Substitutions in a nanobody directed at the YcgL domain protein Metal_3596

The target was Metal_3596, a YcgL domain-containing protein from Methylomicrobium; the sequence used may represent a single domain of it.

Target sequence: MHCFIYKSLQKQDLYLFLRNQDDFSCLPEALKASLGRMEFVFSLEVTPERKLASADPVSVINNLNERGYFLQLPPVLTKPATLQ

The binder was a 119-residue nanobody (VHH), numbered here sequentially along its chain, as is the target.

Starting sequence: EVQLQESGGGLVQAGGSLRLSCAASGRIDSDFTVGWFRQAPGKEREFVAEIDWLDDSTYYADSVKGRFTISRDNAKNTVYLQMNSLKPEDTAVYYCAALNIAKLNNLYWGQGTQVTVSS

Structure prediction before any mutation:
């Protein structure tokens, strides 16, 4: 599935995957308000075999089909950079 | 970690051509997408083009389709942007970027190279 990746300008390591480029209308209003400004990064083909940092690719595909978006949150209690 | 260094920017007449290069330190593998962004004074940075290291698939901004071509040389760990039919509106600092979606802290930027297109 081809999708469009956006990065938060204010929240570190927060990525948003959209099914349609620049289509933020599919997001709940509260979520859209909390995300702030997002910058388009790259488009990407997500297959069930594609490795993702903190998300199951099948789950990403399902969410894109069902809702038009998938939010990849940074891991809770993630330490900066290359700690341990 | 990946470090990116752009080169090939300069001054060119409208209608001319220029080829940008982005050399990466460290190995780029199939988890990476590499591409170009640009930022003109007083404007937001905008996407230009990308190439997926897995299968060489490409994607372009509408404003550059048909004029710009992204390519790579895997042996040299380098990405190229061939810019043809340049317009004054293409004047910007061009940044190379690399995304490894399989890892945390996965977006890397170069320092930028200036392209100036005179009328």
């Amino acid at each position: 599935m081809h999708c469009f990746i956006y990065k938060s300008l204010q929240k570190q390591d927060l990525y948003l995957f959209l099914r349609n480029q620049d289509d933020f209308s599919c997001l709940p209003e509260a979520l859209k308000a909390s995300l702030g400004r997002m910058e388009f990064v790259f488009s990407l083909e997500v297959t069930p075999e594609r490795k993702l940092a903190s998300a199951d690719p099948v789950s990403v595909i399902n969410n894109l089909n069902e809702r038009g978006y998938f939010l990849q949150l940074p891991p809770v209690l993630t330490k900066p950079a290359t700690l341990q | 970690e990946v470090q990116l260094q752009e080169s090939g920017g300069g001054l060119v007449q409208a209608g001319g051509s220029l080829r940008l290069s982005c050399a990466a330190s460290g190995r780029i593998d199939s988890d990476f997408t590499v591409g170009w962004f640009r930022q003109a004074p007083g404007k937001e940075r905008e996407f230009v083009a990308e190439i997926d290291w897995l299968d060489d698939s490409t994607y372009y901004a509408d404003s550059v389709k048909g004029r710009f071509t992204i390519s790579r040389d895997n042996a040299k760990n380098t990405v190229y942007l061939q810019m043809n039919s340049l317009k004054p509106e293409d004047t910007a600092v061009y940044y190379c970027a690399a995304l490894n979606i399989a890892k945390l802290n996965n977006l890397y930027w170069g320092q930028g190279t200036q392209v100036t297109v005179s009328s």

The site comprised several β-strands and neighboring loops. On the target, the strand from E39 to E45 presented the hydrophobic V41, F42 and L44 along with the polar S43. Other strands supplied Y15 and F17, and a loop from R50 to A53 carried two positive charges. The nanobody met this surface with all three complementarity-determining regions (CDRs) and part of its framework.

All structures and binding outcomes below were computed, and none was measured. Each mutant was built from the best design so far, the incumbent, and compared with it.

1. The substitutions A98T/L99Y were predicted to weaken binding greatly. In CDR3, A98 had only grazed target F42, while L99 had packed against it. The mutant yielded no reliable model of the complex. Both side chains grew larger and more polar, which may have suited this aromatic surface poorly, but their effects could not be separated.

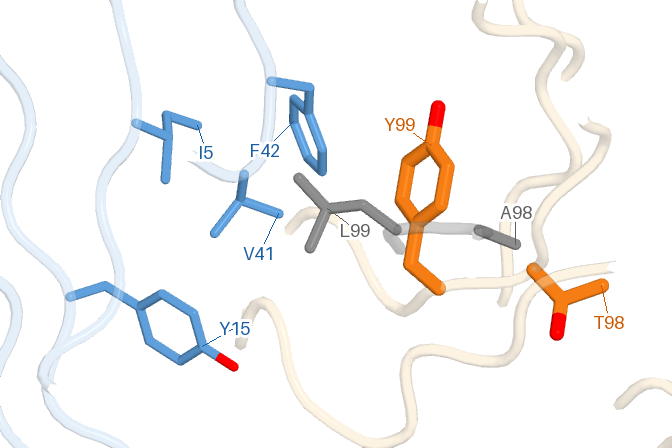
A98T/L99Y near target Y15, V41 and F42, with old side chains in gray, new ones in orange and target residues in blue. Here and below, any dashes link polar atoms that lie close in one sampled model; the text goes by what most predictions agree on, which may be fewer bonds.

2. With A97Y in place, the binder fell far below the incumbent in predicted binding. A97, in CDR3, had lain at the very edge of contact with target F42. The tyrosine mutant could not be placed with confidence, perhaps because a position holding only a methyl group had no room for a ring.

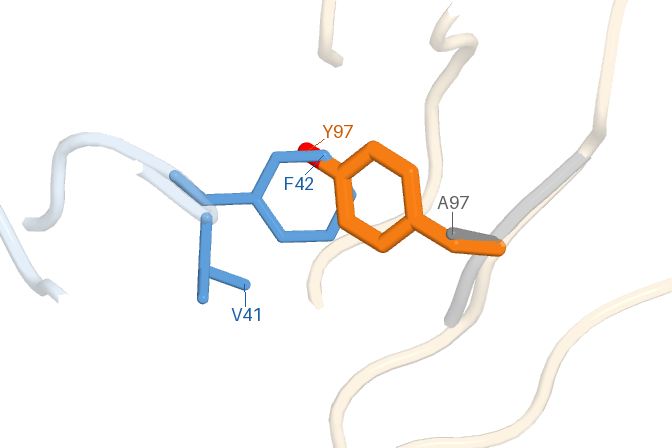
A97Y, laid onto the incumbent's pose, beside target V41 and F42.

3. For D31W/D52E, the computed effect on binding was strongly negative. D31 in CDR1 had formed a salt bridge with target K51, and D52 in CDR2 another with target R50. Tryptophan removed one charge and glutamate extended the reach of the other. No dependable structure emerged, and either substitution could have been responsible.

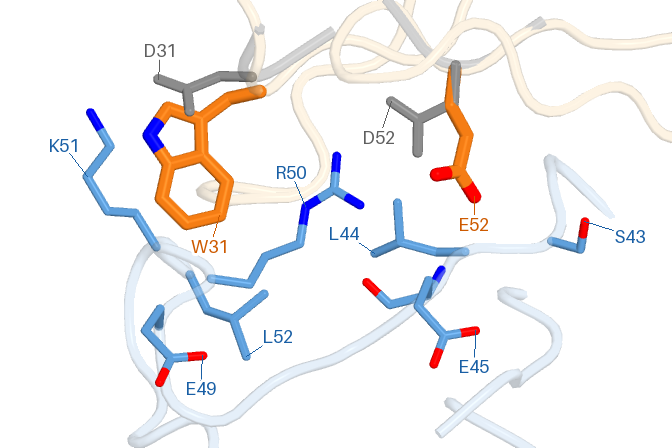
D31W/D52E, laid onto the incumbent's pose, near target R50, K51 and L52.

4. The substitution D31E stood about level with the incumbent in predicted binding. Glutamate preserved the salt bridge to target K51, suggesting that this flexible lysine could accommodate an acid of either length. CDR3 also shifted: a backbone hydrogen bond to target A53 passed from I101 to A102, and L104 settled on target Y15 and F17. The starting design was retained.

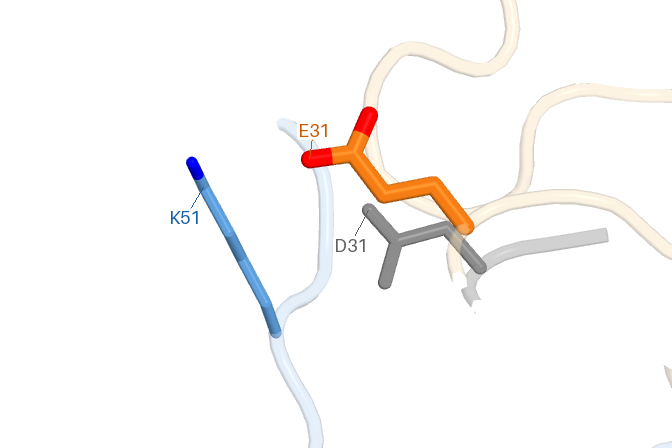
D31E beside target K51.

5. Introduced into the incumbent, L99T produced a large predicted loss of binding. Leucine had packed on target F42, whereas the threonine mutant gave no trustworthy complex. A shorter, polar side chain probably could not cover the phenyl ring as leucine had.

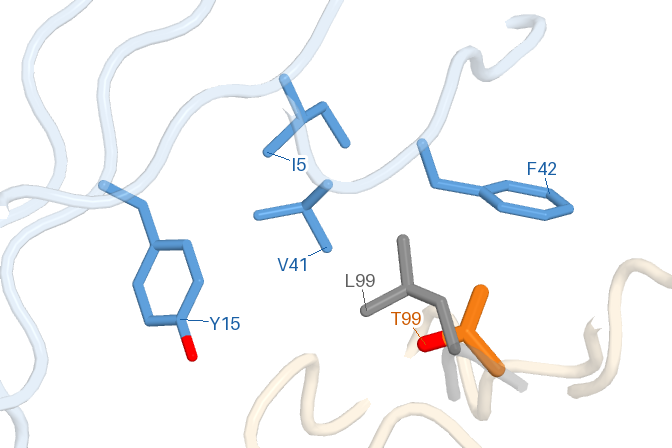
L99T among target I5, Y15, V41 and F42.

6. The binder carrying A102P was predicted to bind less well than the incumbent. Proline kept alanine's packing on target K51 and added a backbone hydrogen bond with target A53. Elsewhere in CDR3, L104 moved from target P75 to Y15 and F17, and I101 left target F17 and L52. These exchanges did not clearly explain the decline, although proline may have constrained the loop unfavorably.

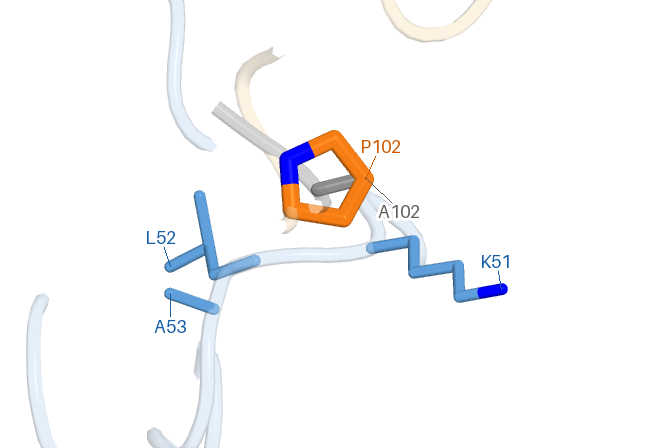
A102P beside target K51, L52 and A53.

7. N105T was expected to strengthen binding. In CDR3, asparagine had merely brushed target D13, whereas the threonine residue made a backbone hydrogen bond to target Y15. L104 again moved onto target Y15 and F17, and A102 bonded to the backbone of target A53. Similar shifts had brought no benefit in mutants 4 and 6, so the β-branched threonine may have helped by steadying this arrangement. N105T was carried forward.

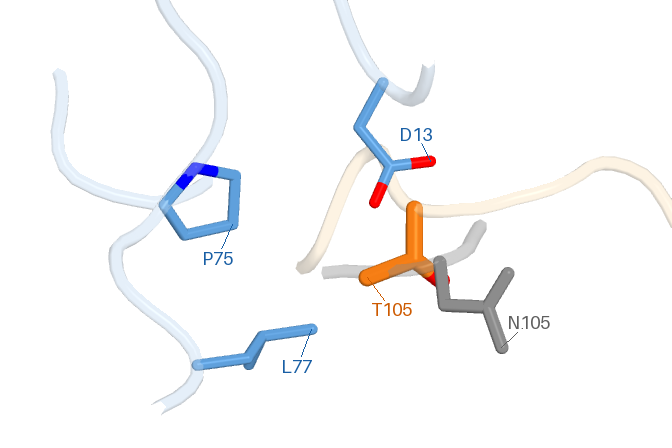
N105T near target D13, P75 and L77.

8. With A102M/L104Q in place, predicted binding dropped far below that of the incumbent. M102 kept its backbone hydrogen bond with target A53 and packed along target R50, K51 and L52. However, L104 had rested on target Y15, F17, A53 and Q72, and glutamine scarcely reached A53. Loss of hydrophobic packing was a plausible cause, though the methionine could also have contributed.

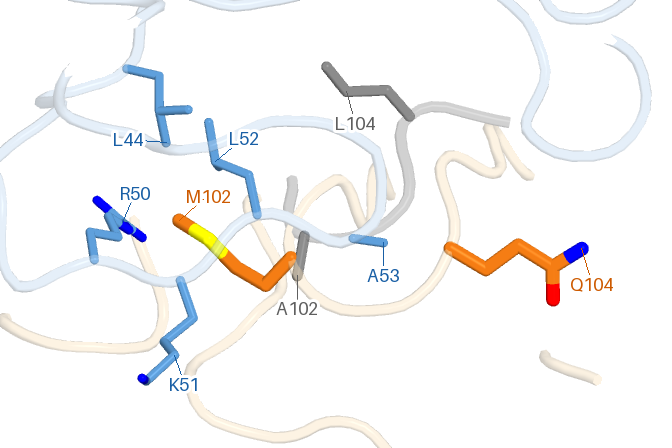
A102M/L104Q near target R50, K51, L52 and A53, with the old binder laid onto the new pose.

9. The computed outcome of D52G/Y59F, both in CDR2, was strongly unfavorable for binding. Glycine abolished the salt bridge to target R50. Phenylalanine stayed on target F4 and S43 but lost tyrosine's hydrogen bond to target Q21 and its packing on target H2 and F40. Each substitution removed a polar interaction, and their separate costs remained unknown.

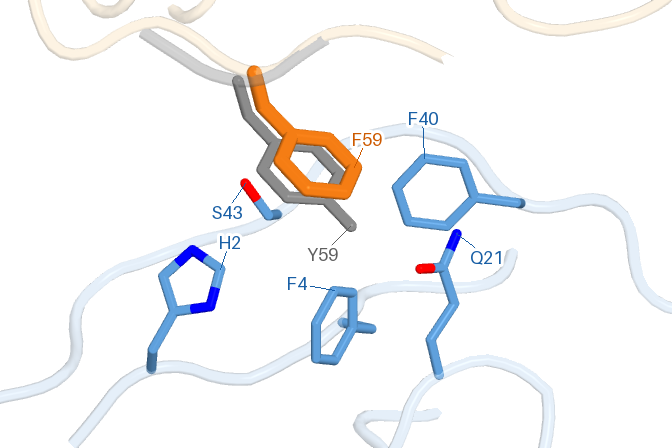
Y59F among target H2, F4, Q21, F40 and S43.

10. The substitution S57R ranked far behind the incumbent in predicted binding. S57, in CDR2, had made no persistent contact with the target, and the arginine mutant produced no convincing complex. The contacts therefore offered no explanation.

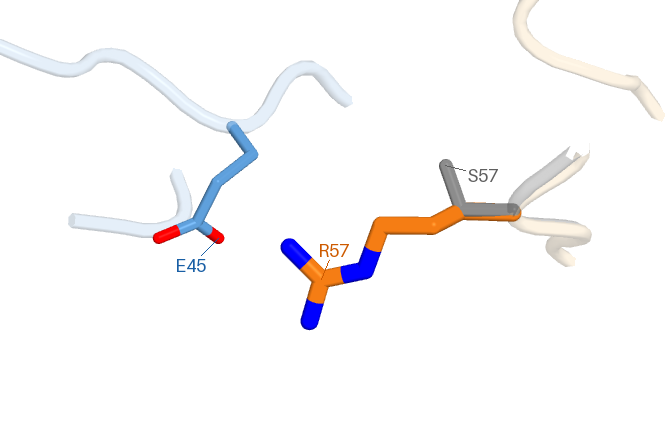
S57R, laid onto the incumbent's pose, near target E45.

11. Introduced into CDR1 of the incumbent, T33I produced a predicted gain in binding. Threonine had packed on target F42, and isoleucine reached target L44 as well. It kept the β-branch while replacing a hydroxyl with hydrocarbon, which probably suited these two nonpolar partners. Binder residues S30, L54 and I101 also gained contacts with target R50. T33I joined N105T in the incumbent.

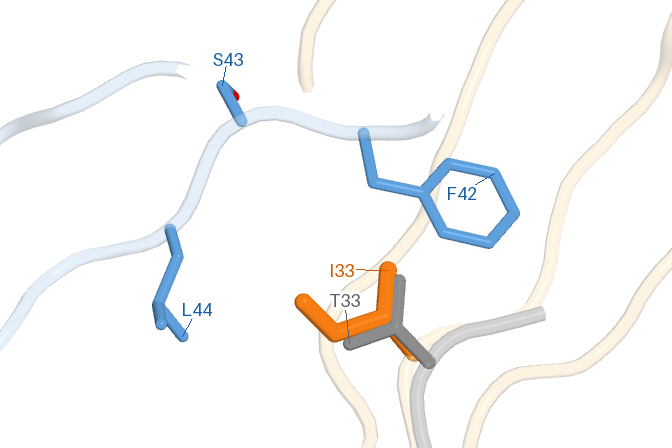
T33I beside target F42, S43 and L44.

12. The binder carrying E50Y was modelled as binding far more weakly than the incumbent. E50, in CDR2, had packed on target F42 and S43 and hydrogen-bonded to both the backbone and side chain of S43. No reliable complex was found with tyrosine, whose bulky ring presumably could not reproduce the bonding of a carboxylate.

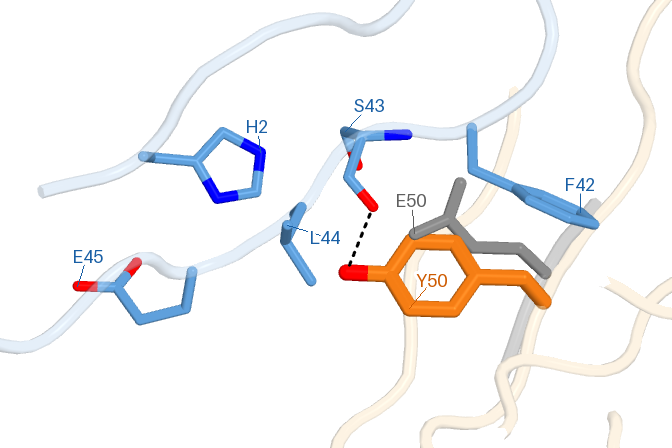
E50Y near target F42, S43 and L44.

13. E50D was predicted to leave binding essentially unchanged. Aspartate gave up the packing on target S43 but retained the hydrogen bonds to it and the contact with target F42. The carboxylate thus appeared to matter more than the length of its stem. The incumbent kept glutamate.

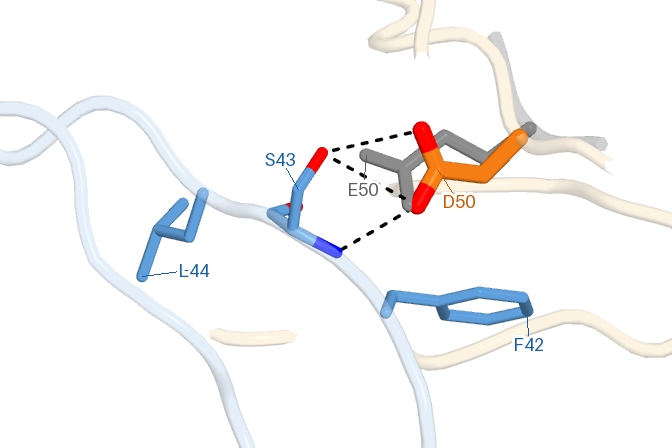
E50D near target F42, S43 and L44.

14. With L107M in place, the binder roughly matched the incumbent in predicted binding. This CDR3 residue stayed on target V41 but exchanged target K7 and Y15 for F42, while neighboring N106 lost a hydrogen bond to target K7. The new hydrophobic contact may have offset the losses. Leucine was retained.

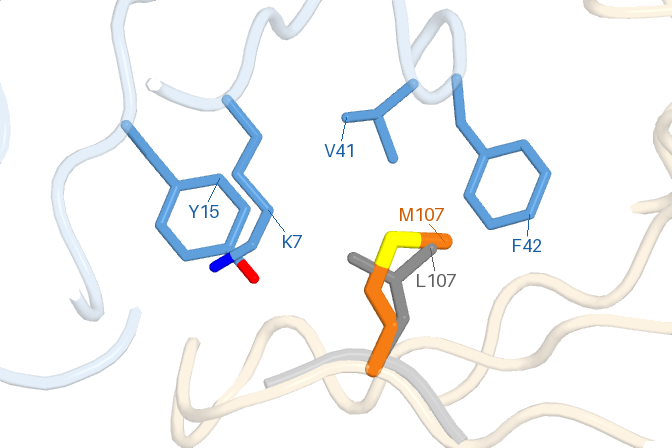
L107M among target K7, Y15, V41 and F42.

15. For S57R/I101L, the computed effect on binding was positive. Where serine had made no lasting contact, R57 hydrogen-bonded to the backbone and side chain of target S43 and packed on target L44. L101 lost isoleucine's contact with target R50 but kept the packing on target L44 and L52 and the backbone bond with target A53. S57R had fared very poorly in mutant 10, so its effect apparently depended on context, whether I101L, the intervening T33I or both. Neither substitution could be credited alone, and both were carried forward.

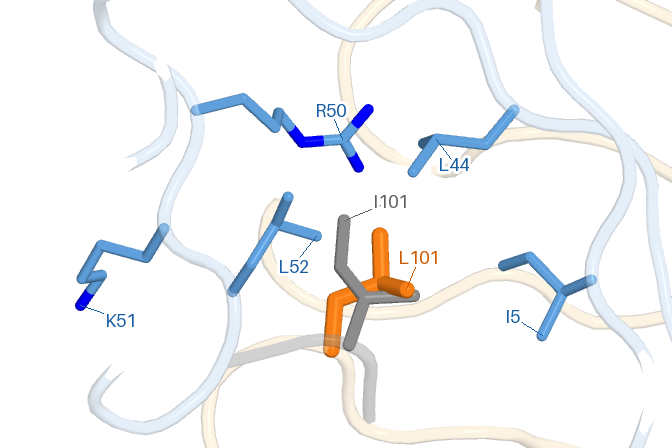
I101L among target I5, L44, R50, K51 and L52.

16. The pair I33Y/L54E stood far below the incumbent in predicted binding. Y33 still packed on target F42 and L44 and added packing and a hydrogen bond with target R50. E54, in CDR2, replaced leucine's packing on that arginine with a salt bridge. Meanwhile, binder R57 lost its hydrogen bonds to target S43, and binder E50 lost its bond to that serine's side chain. The new interactions with the loop seemed to come at the expense of more valuable ones with the strand.

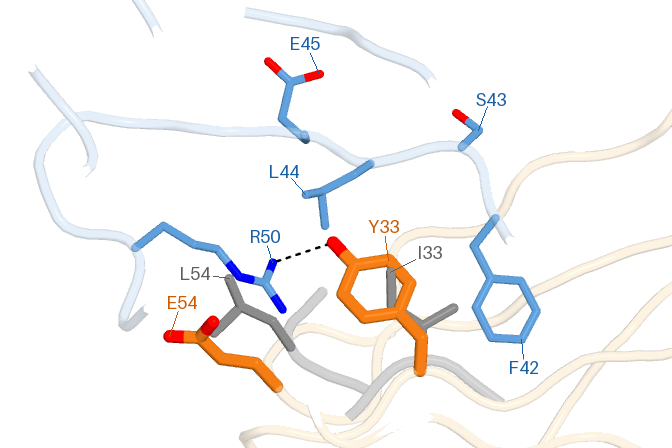
I33Y/L54E near target F42, S43, L44 and R50.

17. Introduced into the incumbent, E50K caused a steep predicted loss of binding. The mutant could not be modelled confidently on the target. Lysine's amine cannot accept hydrogen bonds from target S43 as glutamate could, which was consistent with the tolerance of aspartate and the poor result with tyrosine.

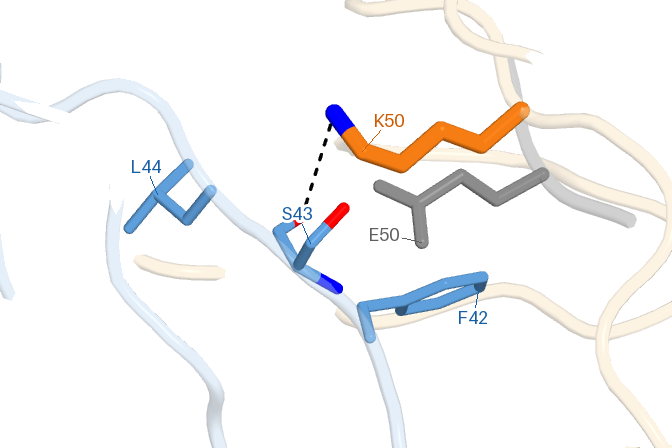
E50K near target F42, S43 and L44.

18. The binder carrying Y59H/L104I underperformed the incumbent in predicted binding. Histidine made only marginal contact with target S43, losing tyrosine's packing on target H2, F4 and F40 and its hydrogen bond to target Q21. I104 left target Y15, F17 and Q72 for target D13, S54 and P75, keeping only A53. Both positions withdrew from aromatic partners, and either could have accounted for the decline.

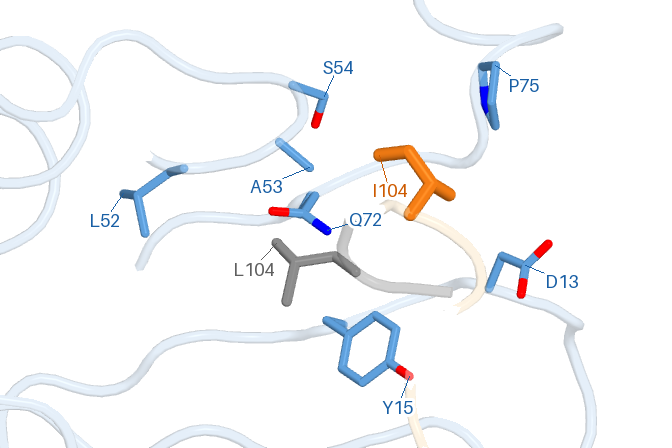
L104I among target D13, Y15, A53, S54, Q72 and P75.

The best design was mutant 15, which carried T33I/S57R/I101L/N105T. Its interface was modelled with confidence, and its predicted binding far exceeded that of the starting design.

Final sequence: EVQLQESGGGLVQAGGSLRLSCAASGRIDSDFIVGWFRQAPGKEREFVAEIDWLDDRTYYADSVKGRFTISRDNAKNTVYLQMNSLKPEDTAVYYCAALNLAKLTNLYWGQGTQVTVSS

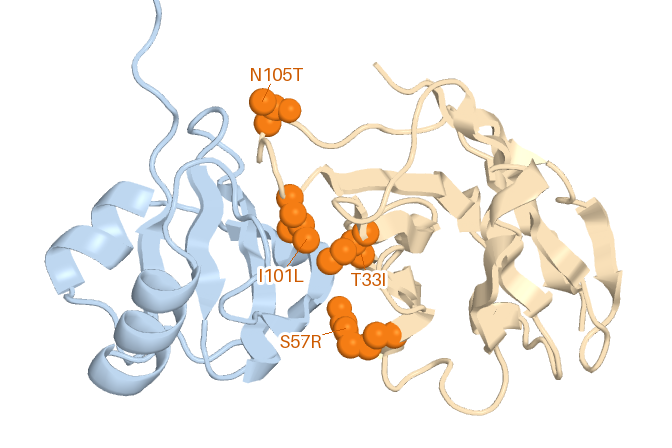
The final complex, with the target in pale blue, the binder in pale orange and side chains that differ from the start as orange spheres.

The predictions favored a hydrophobic cover for target F42 and L44, supplied by binder I33, L99 and L101 together with the unvaried framework residues F37 and F47. Beside it, target S43 was best served by a carboxylate at binder position 50, either glutamate or aspartate. Arginine at binder position 57 added bonds to that serine, but was favored only in the presence of I33 and L101.

Around this center, the favored designs kept acids at binder positions 31 and 52, opposite target K51 and R50, and tyrosine at 59 to span target F4 and Q21. In CDR3, they placed leucine at 104 against target Y15 and F17, threonine at 105, and leucine or methionine at 107 against target V41. The evidence for binder positions 52, 59 and 104 came only from double mutants.

The predictions argued against tyrosine at binder position 97, threonine at 99, proline at 102, and tyrosine or lysine at 50. They also discouraged gaining contacts with the target's basic loop at the cost of the hydrogen bonds to its S43 or the packing on its Y15 and F17.